The surface this nanobody covers on its target, an NADH-dependent flavin reductase, is made of neighbouring β-strands, the helix beside them and a little adjoining loop. It mixes nonpolar side chains with polar and charged ones.

Target sequence: MSDSAIFDATSIRALRDCCSRFATGVAVITTRTPEGDHGMTLSAFMSVSLDPPLICISVDKRAKMLPRIEASEQYVVNVLPEHMRAHALHFAGRPEAGLTDLFEERYGLPVLREAAAVIVTDLVQCVTAGDHVLLVGHVRHFRHDSFARPLLWYAGEFGSLAAWANPAI

Starting nanobody: EVQLVESGGGLVQAGGSLRLSCAASGSIEYIRRMGWYRQAPGKQRVVVASIGLLGSTDYSNSVKGRFTISRDNAKNTVYLQMNSLKPEDTAVYYCWLLGVFDKDYWGQGTQVTVSS

Predicted complex (target, then binder):
């Protein structure tokens, strides 16, 4: 069979579709600058290290959030629970008119109310990687809600965890 | 163990220039900010300038427009270009860096003397 791993510009959509088969949660990245509080939806989050405690996000070079994090040198990862799909759309540029008063202040930074998990970081490393920048954050504070169910992202669509397949009888 | 090695100090006449450098070595993995403090005789150590990972700079008002801070992240090195030097700039200049867990590290200092 011929090798189908060769990609050109017309294959970029196919790569995105292929990568989308890796199901993820959804996060809103937040930070504070003198101009105010900012948020941006992404799914490109990963844990990196426990000692030292590091996480990473991947941000498009064109994102307005990038110069904001450059200025603040901090970011918060707000992992979304399943009921916060409207927040994911809002911070992805599809505003929801009923979504006001979204942030509370924690540790001098904006945090989304009702987030399933919150991870507050100081920026410690940046790596340019093609059209993205990897932003490595050193964890300063974190918390989570053990009862939250996640908002999922798979194949370009939002989803939820299925119920446990546990026979009642 | 972290070591900070300063260089570039010395004696210079008023109006002259010096360039300080400081290289960090040893067991430090991540450096958030780098900078310079100075301590004049009989005075407290005060900030001169600092620079963040992505190049965000802060300067004390007494040095704005005369001093320029820069860093080379690949070499873990910070530089201070000091122009239009005045006798009031005479001090021991200390390299400073901020690591993870807000731990800071200090160089041993380099003397800068500006003669009138």
């Amino acid at each position: 069979m011929s090798d189908s791993a060769i990609f050109d510009a017309t294959s970029i959509r196919a790569l995105r579709d292929c990568c989308s088969r890796f199901a993820t949660g959804v996060a809103v990245i937040t930070t504070r600058t003198p101009e105010g509080d900012h948020g941006m939806t992404l799914s490109a989050f990963m844990s990196v290290s426990l000692d030292p405690p590091l996480i990473c996000i991947s941000v498009d070079k064109r994102a307005k959030m990038l110069p904001r994090i450059e200025a603040s040198e901090q970011y918060v990862v707000n992992v979304l629970p399943e009921h916060m799909r409207a927040h994911a759309l809002h911070f992805a540029g599809r505003p929801e008119a009923g979504l006001t008063d979204l942030f509370e202040e924690r540790y001098g930074l904006p945090v989304l109310r009702e987030a399933a998990a919150v991870i507050v970081t100081d920026l410690v490393q940046c790596v340019t990687a093609g059209d993205h920048v990897l932003l490595v954050g050193h964890v300063r504070h974190f918390r989570h809600d053990s009862f939250a169910r996640p908002l999922l992202w798979y194949a370009g669509e939002f989803g939820s965890l299925a119920a446990w397949a546990n026979p009642a009888i | 163990e972290v070591q900070l090695v300063e260089s570039g100090g010395g004696l210079v006449q008023a109006g002259g220039s010096l360039r300080l450098s400081c290289a960090a070595s040893g067991s430090i993995e991540y450096i958030r900010r780098m900078g310079w403090y100075r301590q004049a005789p009989g005075k407290q150590r005060v900030v001169v300038a600092s620079i963040g990972l992505l190049g965000s700079t802060d300067y004390s008002n007494s040095v704005k427009g005369r001093f320029t801070i820069s860093r080379d992240n690949a070499k873990n090195t910070v530089y201070l270009q000091m122009n239009s030097l005045k006798p009031e700039d005479t001090a021991v200049y200390y390299c400073w860096l901020l690591g993870v867990f807000d731990k800071d590290y200090w160089g041993q200092g380099t003397q800068v003397t500006v003669s009138s």

Numbering runs sequentially along each chain, without an antibody scheme. All structures and binding outcomes here are computed, not measured.

Q: Y30S changes the binder's Tyr30, in CDR1, which rests against the target's Leu54, Val124 and Gln125. Would it strengthen the grip on the target?

A: No, it weakens the predicted grip, and the starting design is kept. The variant cannot be placed reliably on the target. Serine is probably too small and polar to cover the largely nonpolar patch under the ring.

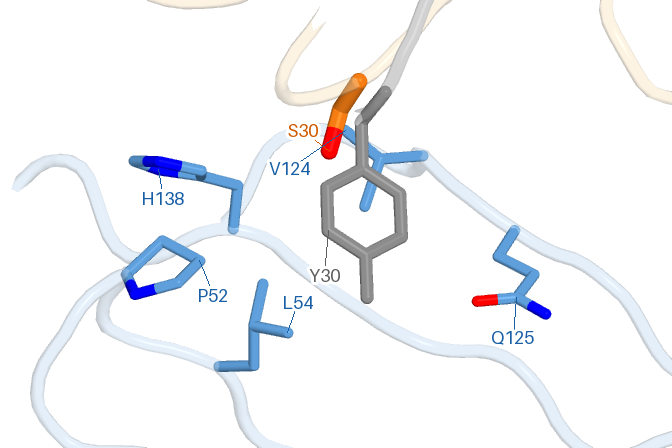
Y30S beside target Pro52, Leu54, Val124 and Gln125, with the old side chain gray, the new one orange and the target's residues blue. In every panel, a dashed line is a polar contact in that particular model; only those that persist from model to model count as bonds in the text.

Q: The binder's Ser56, in CDR2, only grazes target Glu70 and Glu73, and its Asp104, in CDR3, has no lasting contact. Would you expect S56R with D104Q to destabilise the complex?

A: No, the complex is predicted to be more stable, and both mutations are carried forward. Arg56 lies against target Ala71, near the end of the helix, and hydrogen-bonds to its backbone, while Gln104 still has no steady partner. Arginine's reach and positive charge plausibly suit this acidic area, though neither mutation is tested alone.

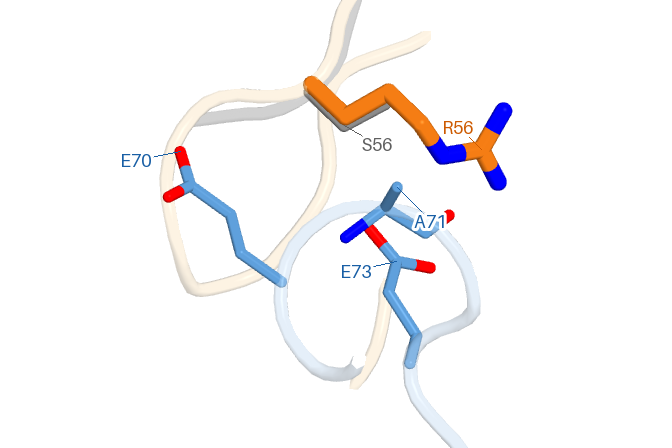
S56R beside target Glu70, Ala71 and Glu73.

Q: In the best design so far, binder Tyr30 touches target Pro52, Leu54, Val124 and Gln125. Is binding impaired by Y30W?

A: Yes, predicted binding is severely impaired, so Tyr30 stays. No dependable bound arrangement emerges. Taken with serine, this suggests a patch that needs nonpolar cover but cannot accommodate tryptophan's bulky double ring.

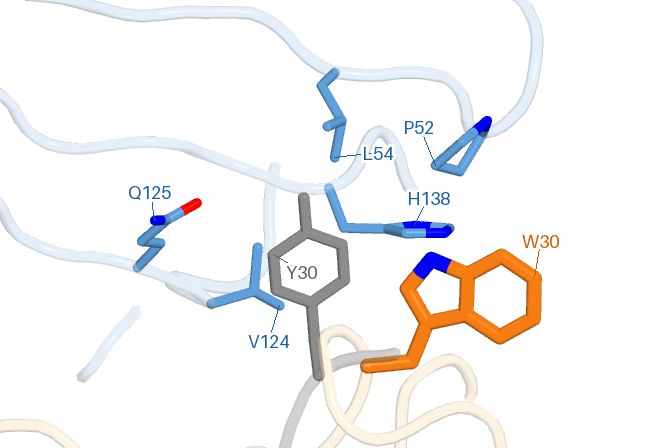
Y30W beside target Pro52, Leu54, Val124 and Gln125.

Q: Y30E changes that same tyrosine. D102T changes the binder's Asp102, in CDR3, which forms a salt bridge with target Arg140 while lying near the like-charged target Asp122. How does predicted affinity change with both?

A: Predicted affinity falls steeply, and the pair is dropped. The binder's position becomes uncertain. A charge on the nonpolar patch and a lost salt bridge could each be costly, but their shares cannot be separated.

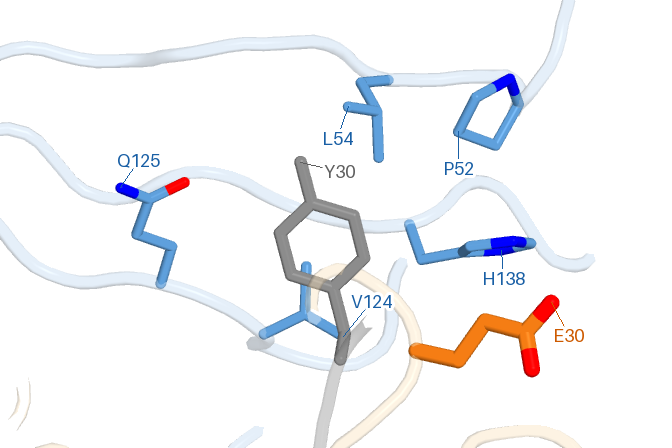
Y30E beside target Pro52, Leu54, Val124 and Gln125.

Q: Binder Arg56 holds the backbone of target Ala71, and binder Asp102 pairs with target Arg140. Would the nanobody bind better or worse after R56N with D102Q?

A: Worse, by prediction, so neither is kept. Asn56 merely brushes target Glu70, Ala71 and Glu73, and Gln102 hardly reaches target Asp122 and Arg140. The neutral amides preserve neither the backbone hydrogen bond nor the salt bridge, which probably accounts for the decline.

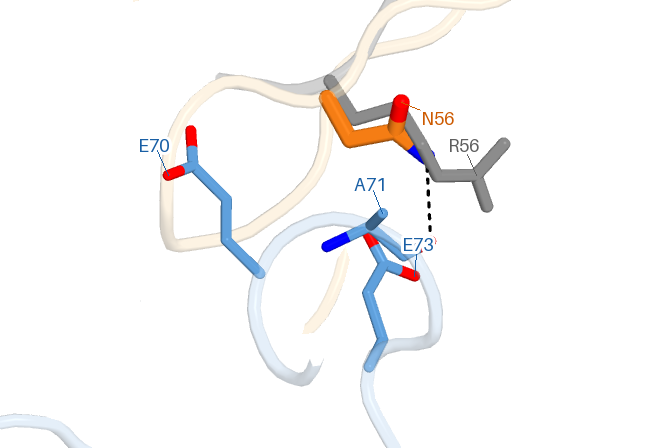
R56N beside target Glu70, Ala71 and Glu73.

Q: The binder's Arg33, in CDR1, forms a salt bridge with Glu73, in the target loop just after the helix. Would R33E tighten the binder's hold?

A: No, it greatly weakens the predicted hold, and Arg33 remains. No convincing complex is found. Reversing the charge likely turns attraction into repulsion between glutamates.

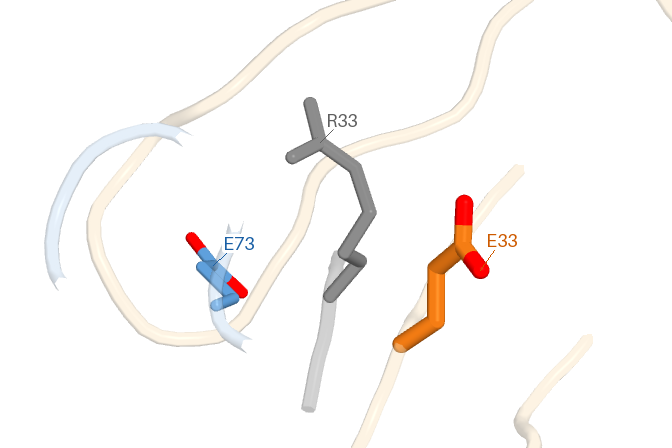
R33E beside target Glu73.

Q: In CDR2, binder Leu53 lies along the target strand at Leu123, Val124 and Gln125, and the binder's own Leu54 contacts target Glu70, Leu123 and Cys126. Would you expect L53V with L54D to destabilise the complex?

A: Yes, the modelled complex is strongly destabilised, and the design is set aside. It has no reliable placement. Aspartate would put a negative charge against nonpolar side chains and near target Glu70, a plausible problem, but this pair cannot reveal what Val53 does by itself.

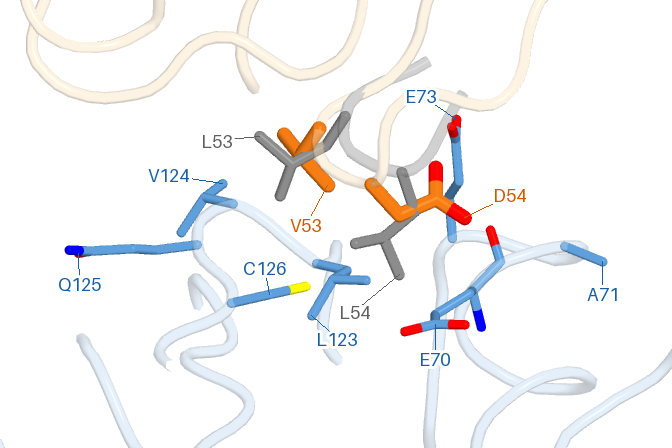
L53V and L54D beside target Glu70, Leu123, Val124, Gln125 and Cys126.

Q: L53M changes the binder leucine lying on target Leu123, Val124 and Gln125, while D102N changes the partner of target Arg140. Is binding impaired by the two together?

A: Yes, binding is predicted to suffer badly, and both are discarded. The new contacts cannot be read with confidence. Flexible methionine may fit the strand poorly, and asparagine cannot form the salt bridge, so either or both could be responsible.

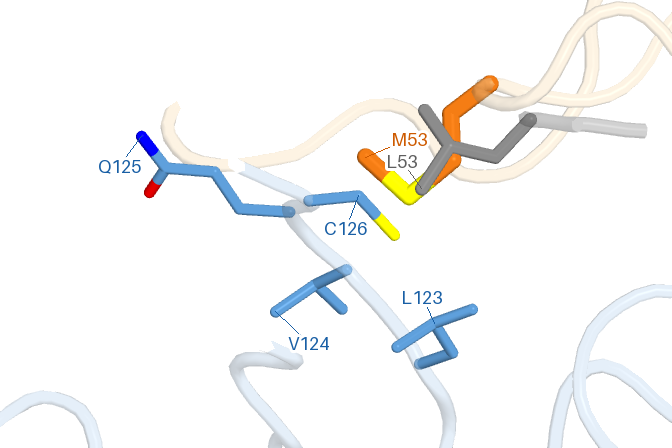
L53M beside target Leu123, Val124, Gln125 and Cys126.

Q: Binder Leu54 touches target Glu70, Leu123 and Cys126, and binder Arg56 engages target Ala71. What change in predicted affinity results from L54V with R56T?

A: Predicted affinity holds about steady, and the best design so far keeps Leu54 and Arg56. Val54 still meets target Glu70 and Cys126 but loses Leu123, while Thr56 only skims target Glu70, Ala71 and Glu73. The contacts do not explain why these losses cost so little.

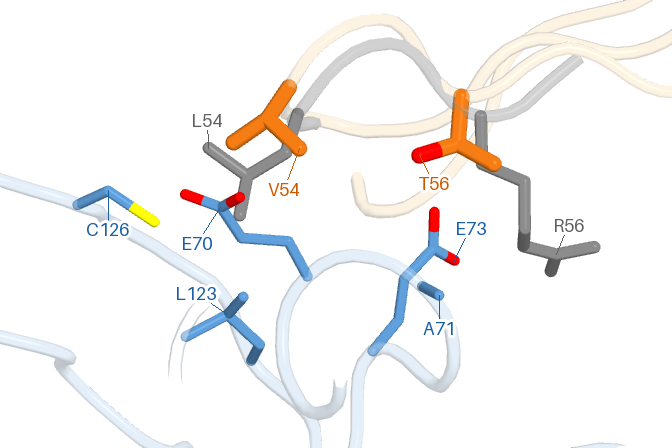
L54V and R56T beside target Glu70, Ala71, Glu73, Leu123 and Cys126.

Q: Binder Arg33 is paired with target Glu73, and binder Leu54 sits among target Glu70, Leu123 and Cys126. Would binding be better or worse after R33H with L54Q?

A: Worse, according to the prediction, so neither is adopted. His33 hydrogen-bonds to target Glu73, as the backbone of binder Leu53 now does, and Gln54 retains only target Cys126. The new hydrogen bonds apparently fail to repay the combined loss of a salt bridge and nonpolar packing.

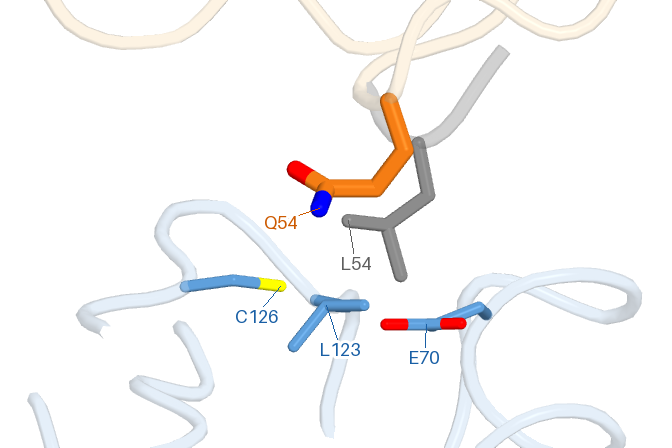
L54Q beside target Glu70, Leu123 and Cys126.

Q: The binder's Glu29, in CDR1, makes glancing contact with target Pro52, and its Leu53 covers target Leu123, Val124 and Gln125. Would E29L with L53V strengthen the grip?

A: Yes, it greatly strengthens predicted binding, and this becomes the best design so far. Val53 keeps leucine's contacts and adds target Cys126, while neighbouring binder Leu54 now also reaches target Ile69 and Leu135. The shorter valine may let CDR2 settle more closely between helix and strands. Leu29 has no steady contact, though an indirect contribution cannot be excluded. In hindsight, aspartate is the likelier problem in the earlier L53V and L54D design.

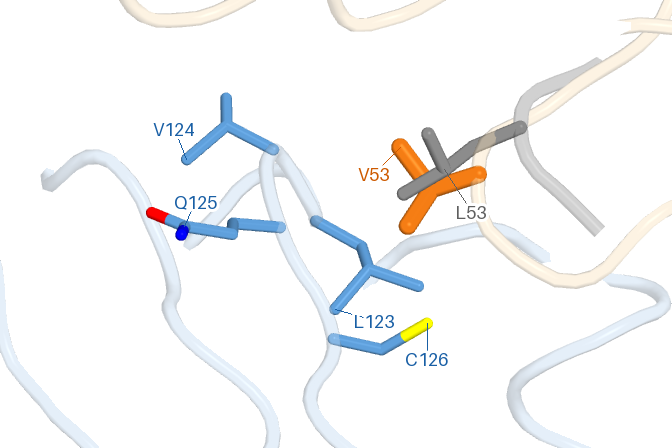
L53V beside target Leu123, Val124, Gln125 and Cys126.

Q: Binder Leu54 now nestles among target Ile69, Glu70, Leu123, Cys126 and Leu135. Binder Arg56 leans on target Glu70 and Ala71, keeps its backbone hydrogen bond and forms a salt bridge with target Glu73. Would you expect L54H with R56E to destabilise the complex?

A: Yes, a large destabilisation is predicted, and both are rejected. No trustworthy bound structure results. Histidine's polar ring probably suits the mostly nonpolar pocket poorly, and glutamate would face the target's own glutamates.

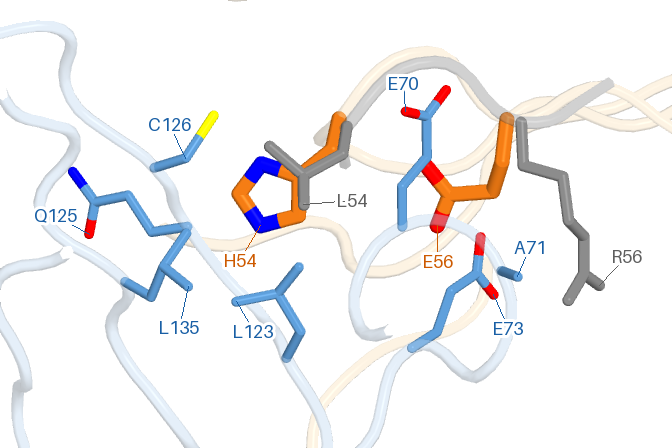
L54H and R56E, laid onto the earlier design's pose, beside target Glu70, Ala71, Glu73, Leu123, Cys126 and Leu135.

Q: With binder Leu54 still in that pocket between helix and strands, is binding impaired by L54V alone?

A: Yes, predicted binding is heavily impaired, so leucine stays. Val54 touches only target Glu70 and Cys126, and binder Val53 loses its packing against target Gln125 and Cys126. Valine seems too short to reach target Ile69, Leu123 and Leu135. It may have been tolerated earlier, alongside R56T, because leucine was then less fully seated and there was less to lose.

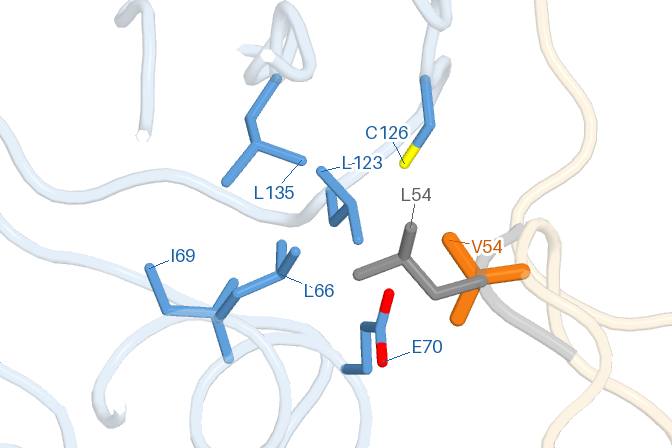
L54V beside target Ile69, Glu70, Leu123, Cys126 and Leu135.

Q: The binder's Gly52, in CDR2, scarcely meets target Glu73, while its Arg56 engages target Glu70, Ala71 and Glu73. What happens to predicted affinity after G52A with R56N?

A: Predicted affinity falls sharply, and neither mutation is retained. Ala52 presses on target Glu73, Asn56 hydrogen-bonds to it, and binder Tyr30 regains contact with target Gln125. However, binder Arg33 stops packing against Glu73, and binder Leu54 loses target Ile69. The added methyl may nudge CDR2 out of place, although losing arginine could also matter.

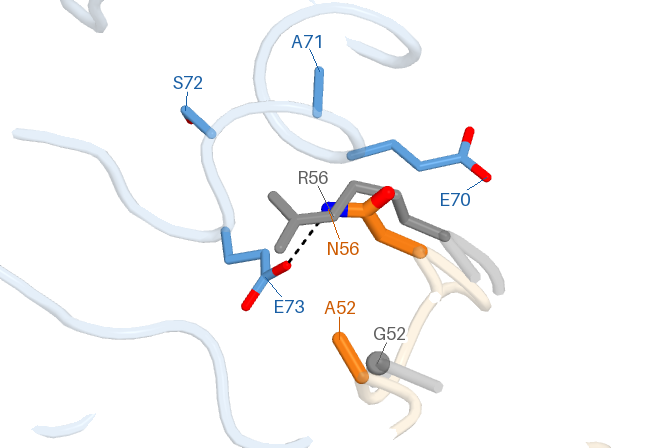
R56N and G52A beside target Glu70, Ala71, Ser72 and Glu73.

Q: In the best design so far, binder Tyr30 rests on the target's Pro52, Leu54 and Val124. Would the nanobody bind better or worse after Y30L?

A: Better, by prediction, and the mutation is kept. Leu30 contacts target Pro52 and Val124 but no longer the target's Leu54, so the contacts alone do not explain the gain. Leucine may supply the nonpolar cover that serine and glutamate lack while fitting more easily than an aromatic ring.

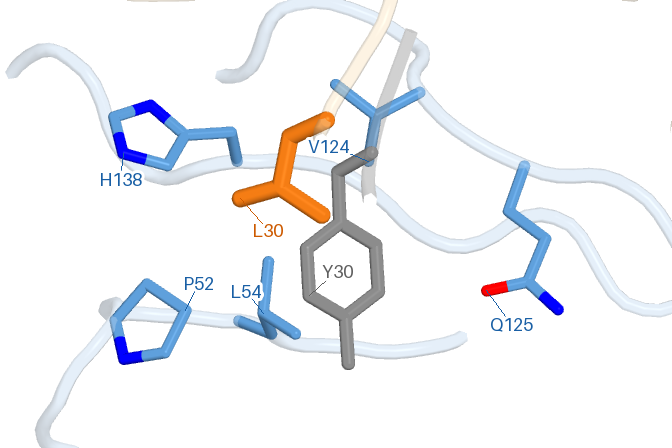
Y30L beside target Pro52, Leu54, Val124 and Gln125.

The best design overall carries E29L, Y30L, L53V, S56R and D104Q. It is predicted to bind far better than the start, with a confidently modelled interface.

Final sequence: EVQLVESGGGLVQAGGSLRLSCAASGSILLIRRMGWYRQAPGKQRVVVASIGVLGRTDYSNSVKGRFTISRDNAKNTVYLQMNSLKPEDTAVYYCWLLGVFDKQYWGQGTQVTVSS

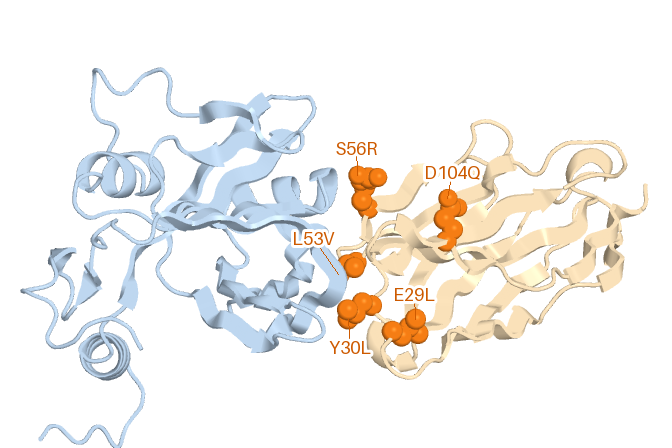
The whole final complex, with the target pale blue, the binder pale orange and the side chains that differ from the start as orange spheres.

Against this target, the predictions favour well-sized aliphatic side chains flanked by complementary charges. In CDR2, they favour a compact Val53 along the target strand from Leu123 to Cys126, and a full-length Leu54 reaching target Ile69 and Leu135. In CDR1, they favour a mid-sized Leu30 over target Pro52 and Val124.

Around that core, the favoured design pairs binder Arg33 with target Glu73 and binder Asp102 with target Arg140, and sets binder Arg56 against the backbone of target Ala71. The evidence is clearest for Arg33, since the others change only alongside further mutations, and Thr56 is tolerated in one such design. Binder Ile28 on target Pro52, binder Arg32 paired with target Asp122, and binder Val100 and Phe101 on target His138 complete the modelled interface but are untested.

The predictions argue against very small or very bulky residues at binder position 30, a reversed charge at 33, and shortening Leu54 once it is fully seated. More tentatively, since the evidence comes from paired mutations, they discourage polar residues at 54, acids at 30 or 56, enlarging Gly52 and neutralising Asp102.